The starting design is a 90-residue minibinder set against a NUDIX hydrolase from Chloroflexales.

Target sequence: MTMPDSSDQITPSIFAVGGVIYRCRRRDGKPEILIIKKRNGFWTLPKGRIEPGEHELVALHREMREETGLRVVIIAAGETLIYPIIKGDTLCTKQVHYFLVRAHGGKLRLSKAEKIERARWCTLRVAMERIHNPRLHPVVRWAAHQLGITLPL

Starting design: MTEEEQLKKLEEIEKAIEEDDFDRAEKLSREFFDNLPKELGGNFAAMEFAMEDGKPVWYIEVEFLEKLPKRVQEKIDKILKVLKEKEKEQ

Structure prediction before any mutation:
Amino acid sequence: MTMPDSSDQITPSIFAVGGVIYRCRRRDGKPEILIIKKRNGFWTLPKGRIEPGEHELVALHREMREETGLRVVIIAAGETLIYPIIKGDTLCTKQVHYFLVRAHGGKLRLSKAEKIERARWCTLRVAMERIHNPRLHPVVRWAAHQLGITLPL
Amino acid sequence: MTEEEQLKKLEEIEKAIEEDDFDRAEKLSREFFDNLPKELGGNFAAMEFAMEDGKPVWYIEVEFLEKLPKRVQEKIDKILKVLKEKEKEQ
């Protein structure tokens, strides 16, 4: 039941940033984006929490480096995904602001602390096929549009 | 992992929590999440058992929870209550 909420209720928020990291493929210049595989076999996009007092763009650079080893250039700010999570017994609102970023330096390395088992560069079409979480599909479609890539519906 | 296997694993997790065996609870929770069928598991990156300030905390996406069988959801709700009681036992 989705009733209008009371303006007196404040659900705690957890803020994060995520990145669609792209590169241009050497043989034909076409864009590829980085997807990562968590230990449960699910492919996703890199993301991480903004630390207290940290500006979101600082967090973005830090998290892309921590999770993937890559340095990035910010190309475009995208949507913020907003969805409920439970932390302990508390309902929270998770807010993840996604950016399109270009890989520019560093070396791809997997974060053991974040339980990342694999990373793959893939086309936007393959990313849509492998990322099963439907919440992320609009992010990938937005990134494809930014990169001039047409995806089937 | 069948629904009955899911319930059995959750019972083991609950028991570990009740016994204050949080290292085992974390290990069992990781095994539970790692072995869920893909069609039930949406965004597993948001499913995590963590120790914060010496206390166990479970992070669960609501959309993921809602995809689980009803009996499994009910068991998870029980476990969340046990975790809340452990948080109060400072």
């Amino acid at each position: 039941m989705t009733m209008p909420d009371s303006s007196d209720q404040i659900t705690p928020s957890i803020f994060a940033v995520g990145g669609v990291i792209y590169r241009c493929r050497r043989r034909d210049g076409k864009p590829e984006i980085l997807i990562i595989k968590k230990r449960n076999g699910f492919w996703t996009l890199p993301k991480g929490r903004i630390e207290p007092g940290e500006h979101e763009l600082v967090a973005l650079h830090r998290e892309m480096r921590e999770e993937t080893g890559l340095r990035v250039v910010i190309i475009a700010a995208g949507e913020t995904l907003i969805y409920p999570i439970i932390k302990g017994d508390t309902l929270c609102t998770k807010q993840v602001h996604y950016f399109l970023v270009r890989a520019h330096g560093g070396k791809l390395r997997l974060s053991k602390a974040e339980k990342i088992e694999r990373a793959r560069w893939c086309t936007l079409r393959v990313a849509m096929e492998r990322i099963h979480n439907p919440r992320l599909h609009p992010v990938v479609r937005w990134a494809a549009h930014q990169l001039g890539i047409t995806l089937p519906l | 992992m069948t629904e009955e296997e899911q319930l059995k694993k959750l019972e083991e997790i609950e028991k570990a929590i009740e016994e204050d065996d949080f290292d085992r609870a974390e290990k069992l929770s990781r095994e539970f999440f790692d072995n869920l069928p893909k069609e039930l598991g949406g965004n597993f990156a948001a499913m995590e058992f963590a120790m914060e300030d010496g206390k166990p905390v479970w992070y669960i996406e609501v959309e993921f929870l809602e995809k689980l069988p009803k009996r499994v959801q009910e068991k998870i709700d029980k476990i969340l209550k046990v975790l809340k009681e452990k948080e109060k036992e400072q």

The binder's second strand and the residue after it pair with a target strand: W58, I60 and V62 form backbone hydrogen bonds to target G88, I86 and P84. Binder E61 and E63 form salt bridges with target R135, E52 with target K87, and K84 with target D89. Nearby, binder R30 and D34 meet target R39, and binder F44 rests on target F42.

Every structure and binding effect here comes from a model's prediction, with nothing measured. Each design alters the parent sequence, meaning the best one so far.

Design 1. Binder R30 and D34, in helix 2, lie against target R39, D34 through a salt bridge. Binder K38 grazes target G41 and H132, and loop residue A45 has no steady partner. What follows from R30->K, D34->R, K38->S and A45->S?

Result: Predicted binding is unchanged, and the parent stays. K30 and S38 have no steady contacts and R34 only brushes the target, but S45 hydrogen-bonds to target N40 and packs on F42. These gains may offset the lost salt bridge.

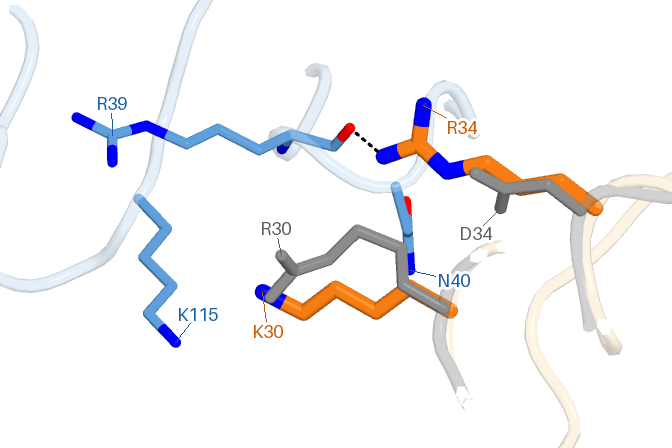
D34->R and R30->K near target R39, N40 and K115, with old side chains gray, new ones orange and target residues blue. In every panel, a dashed line is a polar contact in that particular model; the discussion ignores those that don't recur across predictions.

Design 2. Binder E61, in strand 2, packs on target Y83 and I85 and pairs with R135. In the binder's helices, F33 has no steady contact and L80 brushes target I86 and G88. How do F33->W, E61->M and L80->I fare?

Result: They are predicted to be tolerated, without displacing the parent. W33 stays off the interface, I80 reaches target D89, and M61 packs on target Y83 and R135. A long side chain at 61 can apparently serve without a charge.

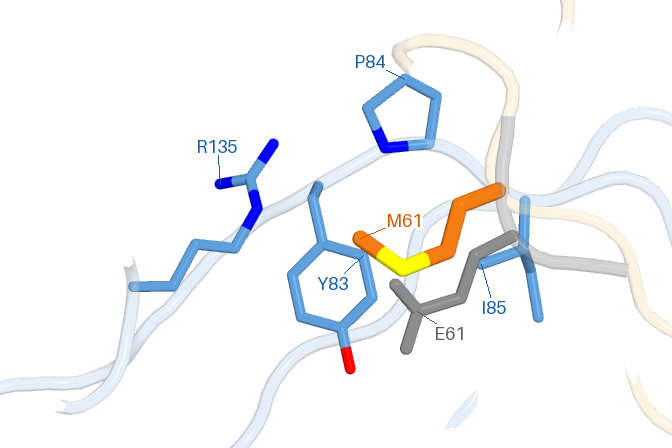
E61->M beside target Y83, I85 and R135.

Design 3. Binder Y59, also in strand 2, hydrogen-bonds to target R49 and packs on R49 and K87. What if Y59->I accompanies E61->A, at the position facing target Y83, I85 and R135?

Result: Predicted binding is greatly reduced, and the model cannot place the binder reliably. Isoleucine lacks the ring and hydroxyl, and alanine has little reach, so either substitution could weaken the strand's hold.

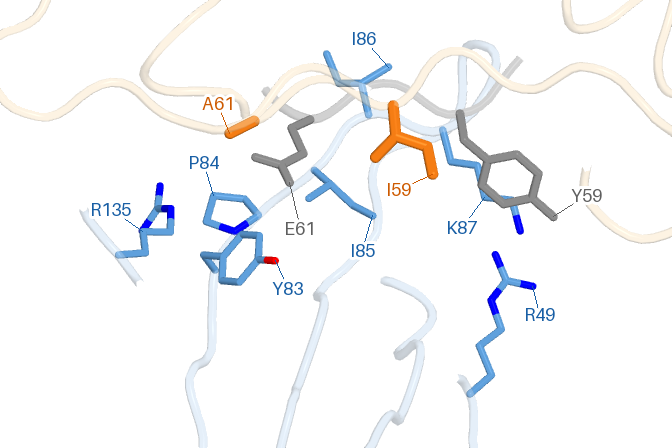
Y59->I and E61->A near target R49, Y83, K87 and R135.

Design 4. In the loop after helix 2, binder G41 has no steady contact and F44 leans on target F42. What do G41->Y and F44->I do?

Result: The design is about as likely to bind, by the model, so the parent is kept. Both Y41 and I44 pack on target F42, suggesting that this ring accepts different nonpolar partners.

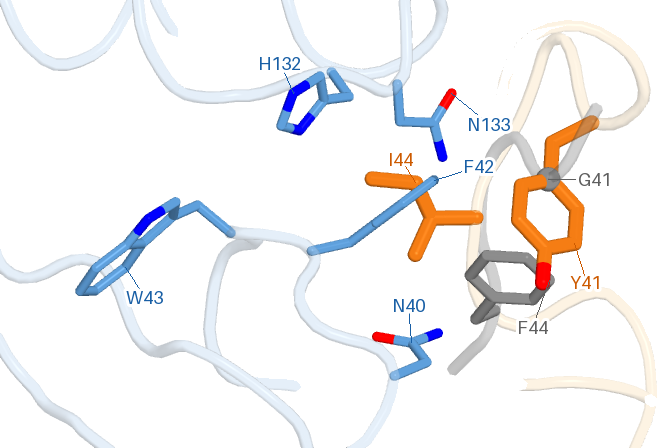
F44->I and G41->Y around target N40, F42 and H132.

Design 5. Binder N43 grazes target N133, F44 touches target F42, and L80, in helix 4, lightly meets target I86 and G88. What comes of N43->Y, F44->Y and L80->I?

Result: Predicted binding is improved, and this becomes the parent sequence. Y44 packs on target K38 and T44 and hydrogen-bonds to E67, I80 packs on target D89, and Y43 makes only glancing contacts. The hydroxyl at 44 plausibly suits these polar surroundings, though no substitution is isolated.

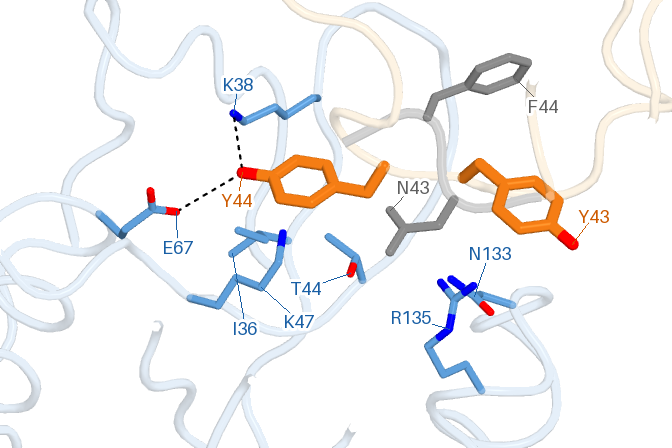
F44->Y and N43->Y near target K38, T44, E67 and N133.

Design 6. Binder I60 shares a backbone hydrogen bond with target I86, while E61 spans target Y83, I85 and R135. What is the effect of I60->A and E61->D?

Result: The pair is computed to be strongly unfavorable and is dropped. The backbone bond and the R135 salt bridge both survive, but D61 no longer packs on target Y83 or I85. Since methionine is tolerated here, length may matter more than charge. A60 may also give the binder's own fold less support.

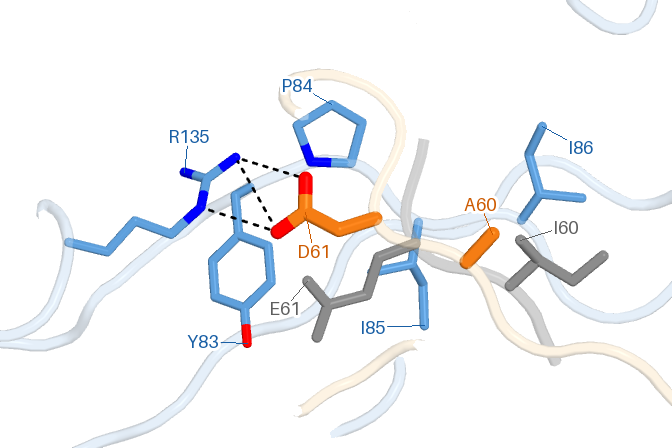
E61->D and I60->A beside target Y83, I85, I86 and R135.

Design 7. Binder G42 skims target F42 and N133, Y44 engages target K38, T44 and E67, and V57 lies on target K87. How does the model treat G42->F, Y44->D and V57->W?

Result: This design is far less likely to bind, by the model, and has no dependable pose. Aspartate removes the ring at 44 and could repel target E67, while the two bulky newcomers may crowd their sites.

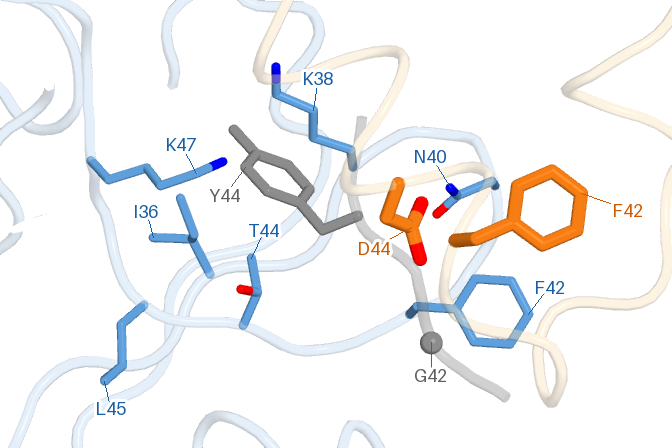
Y44->D and G42->F near target K38, F42 and T44.

Design 8. In the current parent, binder D34 only brushes target R39 and N40, and Y43 skims target N40, F42, N133 and R135. What about D34->E with the reversion Y43->N?

Result: The substitutions are predicted to be advantageous and are carried forward, alongside Y44 and I80. N43 packs on target H132 and makes a backbone hydrogen bond with it, and binder R30 gains contact with target N40. E34 remains peripheral, so the smaller residue at 43 seems the likelier contributor.

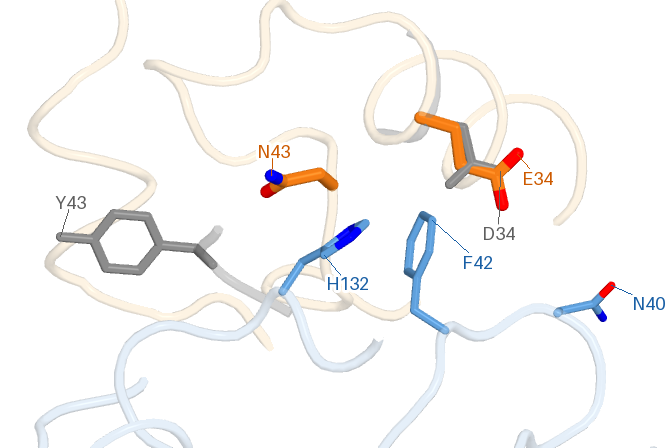
Y43->N and D34->E near target N40, F42 and H132.

Design 9. Binder E52, in strand 1, pairs with target K87, and E63, in helix 3, with target R135. Binder E34 grazes target N40 and F42, and D77 touches target M1. What happens with E34->W, E52->W, E63->G and D77->W?

Result: Predicted binding is sharply reduced, with no trustworthy placement. Removing acids that face basic target residues is a likely cause, although the added bulk or a glycine in a helix could also hurt.

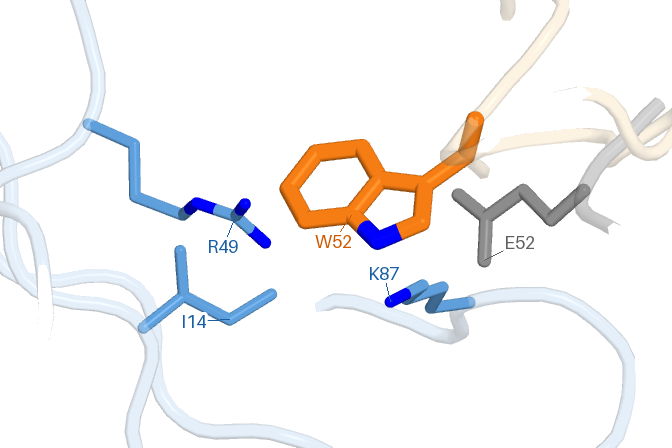
E52->W beside target I14, R49 and K87.

Design 10. Binder V62 nestles against target M3, P84, I85 and I86, with L65 just reaching I86. Binder N43 holds target H132, and D77 meets target M1. How do N43->T, V62->M, L65->I and D77->G turn out?

Result: The set is predicted to be severely damaging, leaving the pose uncertain. Methionine may be too long for the spot valine fills, but the other substitutions could equally be responsible.

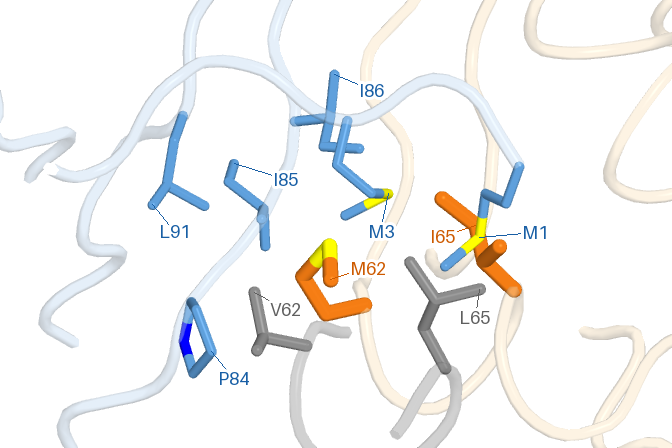
V62->M and L65->I near target M3, P84, I85 and I86.

Design 11. Binder E52 and V57 both contact target K87, and V62 covers target P84 to I86. What is the outcome of E52->Q, V57->Q and V62->R?

Result: These are computed to be highly unfavorable, and no convincing complex emerges. Glutamine cannot keep the salt bridge to target K87, and arginine brings a long, charged chain to a nonpolar patch. Either could explain the loss.

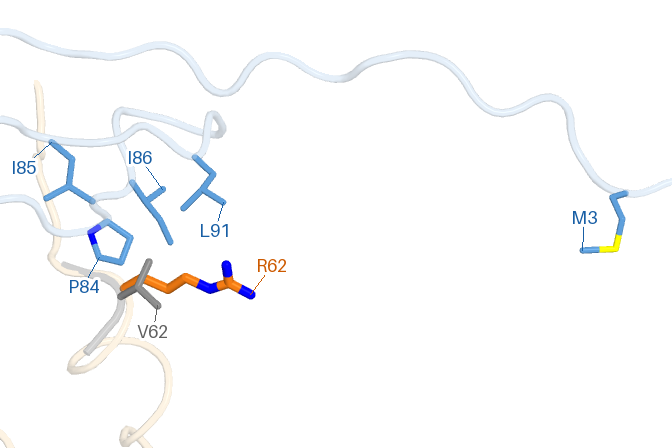
V62->R against target P84, I85 and I86.

Design 12. In helix 4, binder I80 packs on target D89 and L83 has no steady contact, while E34 skims target N40 and F42. What do E34->D, I80->S and L83->M bring?

Result: Predicted binding is reduced, so the parent stands. D34 forms a salt bridge with target R39, S80 hydrogen-bonds to the target G88 backbone while still touching D89, and M83 stays clear. The new polar bonds may not repay the loss of isoleucine's bulk.

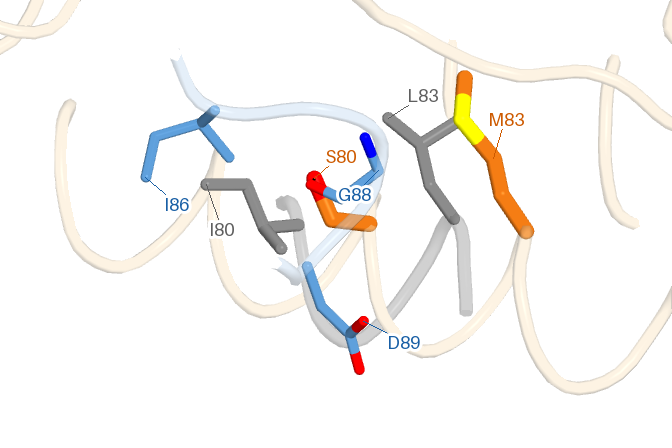
I80->S and L83->M near target I86, G88 and D89.

Design 13. Binder R30 rests on target N40, with E34 nearby and I80 against target D89. What if R30->F joins E34->D and I80->S?

Result: The design is much less likely to bind, by the model. F30 packs on target N40, G41 and F42, D34 meets F42 without the R39 salt bridge, and S80 again bonds to target G88. Serine at 80 is a suspect in both designs, though contacts do not explain the larger drop.

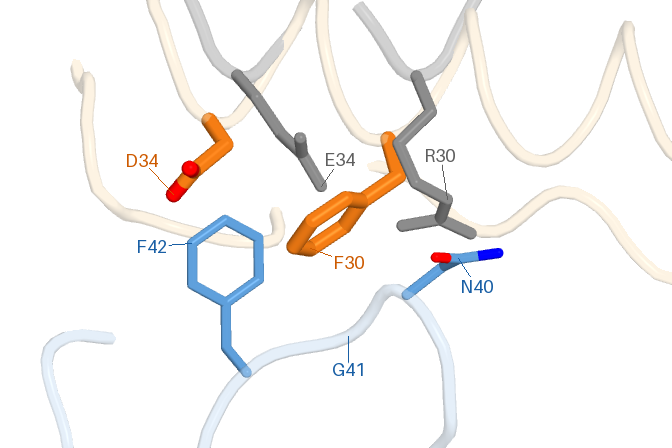
R30->F and E34->D beside target N40, G41 and F42.

Design 14. Binder R30 touches target N40, N43 holds target H132, Y44 now lies on target N133 and P134, and I80 meets target D89. How do R30->K, N43->L, Y44->F and I80->L perform?

Result: They are predicted to be very damaging, and the binder shifts. K30 approaches the like-charged target K115, L43 trades target H132 for P134, F44 loses steady contact, and L80 moves to target G88. Charge repulsion and a loosened loop probably both contribute.

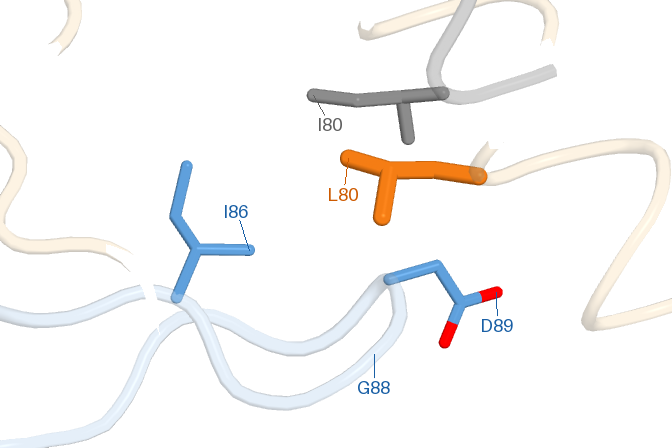
I80->L near target I86, G88 and D89.

Design 15. In helix 2, binder R30 lies on target N40 and E34 grazes N40 and F42. Binder P37 and L83 have no steady contacts. What results from R30->F, E34->D, P37->S and L83->M?

Result: Predicted binding is improved, giving a new parent sequence. F30 packs on target R39 and K115, while D34 pairs with R39, hydrogen-bonds to N40 and touches F42. Binder K38 also gains contacts with target N40 and F42. S37 and M83 stay off the interface, though replacing proline may help helix 2 settle. Because R30->F and E34->D also appear in design 13, their predicted value evidently depends on the surrounding sequence.

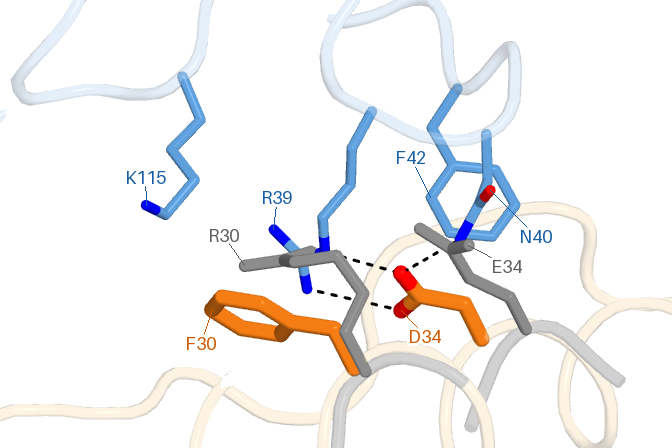
E34->D and R30->F near target R39, N40, F42 and K115.

Design 15 is the best overall, with a confidently modelled interface and predicted binding far above the start. It carries R30->F, P37->S, F44->Y, L80->I and L83->M.

Final design: MTEEEQLKKLEEIEKAIEEDDFDRAEKLSFEFFDNLSKELGGNYAAMEFAMEDGKPVWYIEVEFLEKLPKRVQEKIDKIIKVMKEKEKEQ

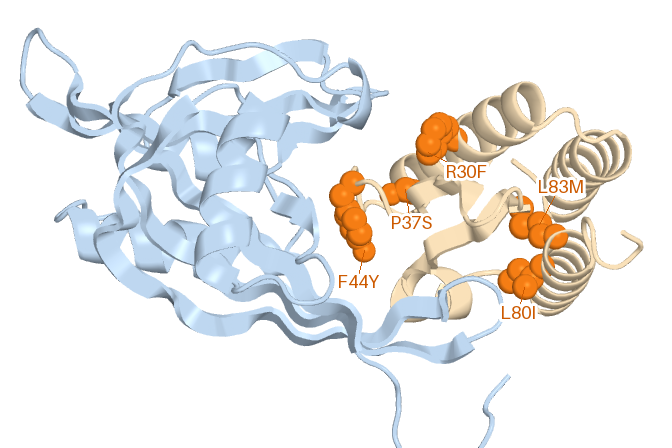
The final complex, with the target pale blue, the binder pale orange and side chains that differ from the start as orange spheres.

For this target, the predictions favor a binder strand paired along target P84 to G88, with tyrosine at binder 59 facing target R49 and K87, a long side chain at 61 reaching target Y83, and compact valine at 62. They favor acids at 52 and 63 opposite target K87 and R135, and isoleucine at 80 beside target D89. Around the target's R39 to F42 stretch, the best combination has phenylalanine at binder 30 and aspartate at 34, while asparagine at 43 and tyrosine at 44 meet target H132 and N133.

The predictions disfavor designs that shorten binder 59 to 61, enlarge 62, remove the acid at 52, or put aspartate at 44 or serine at 80. These substitutions all come in groups, so each warning is an inference.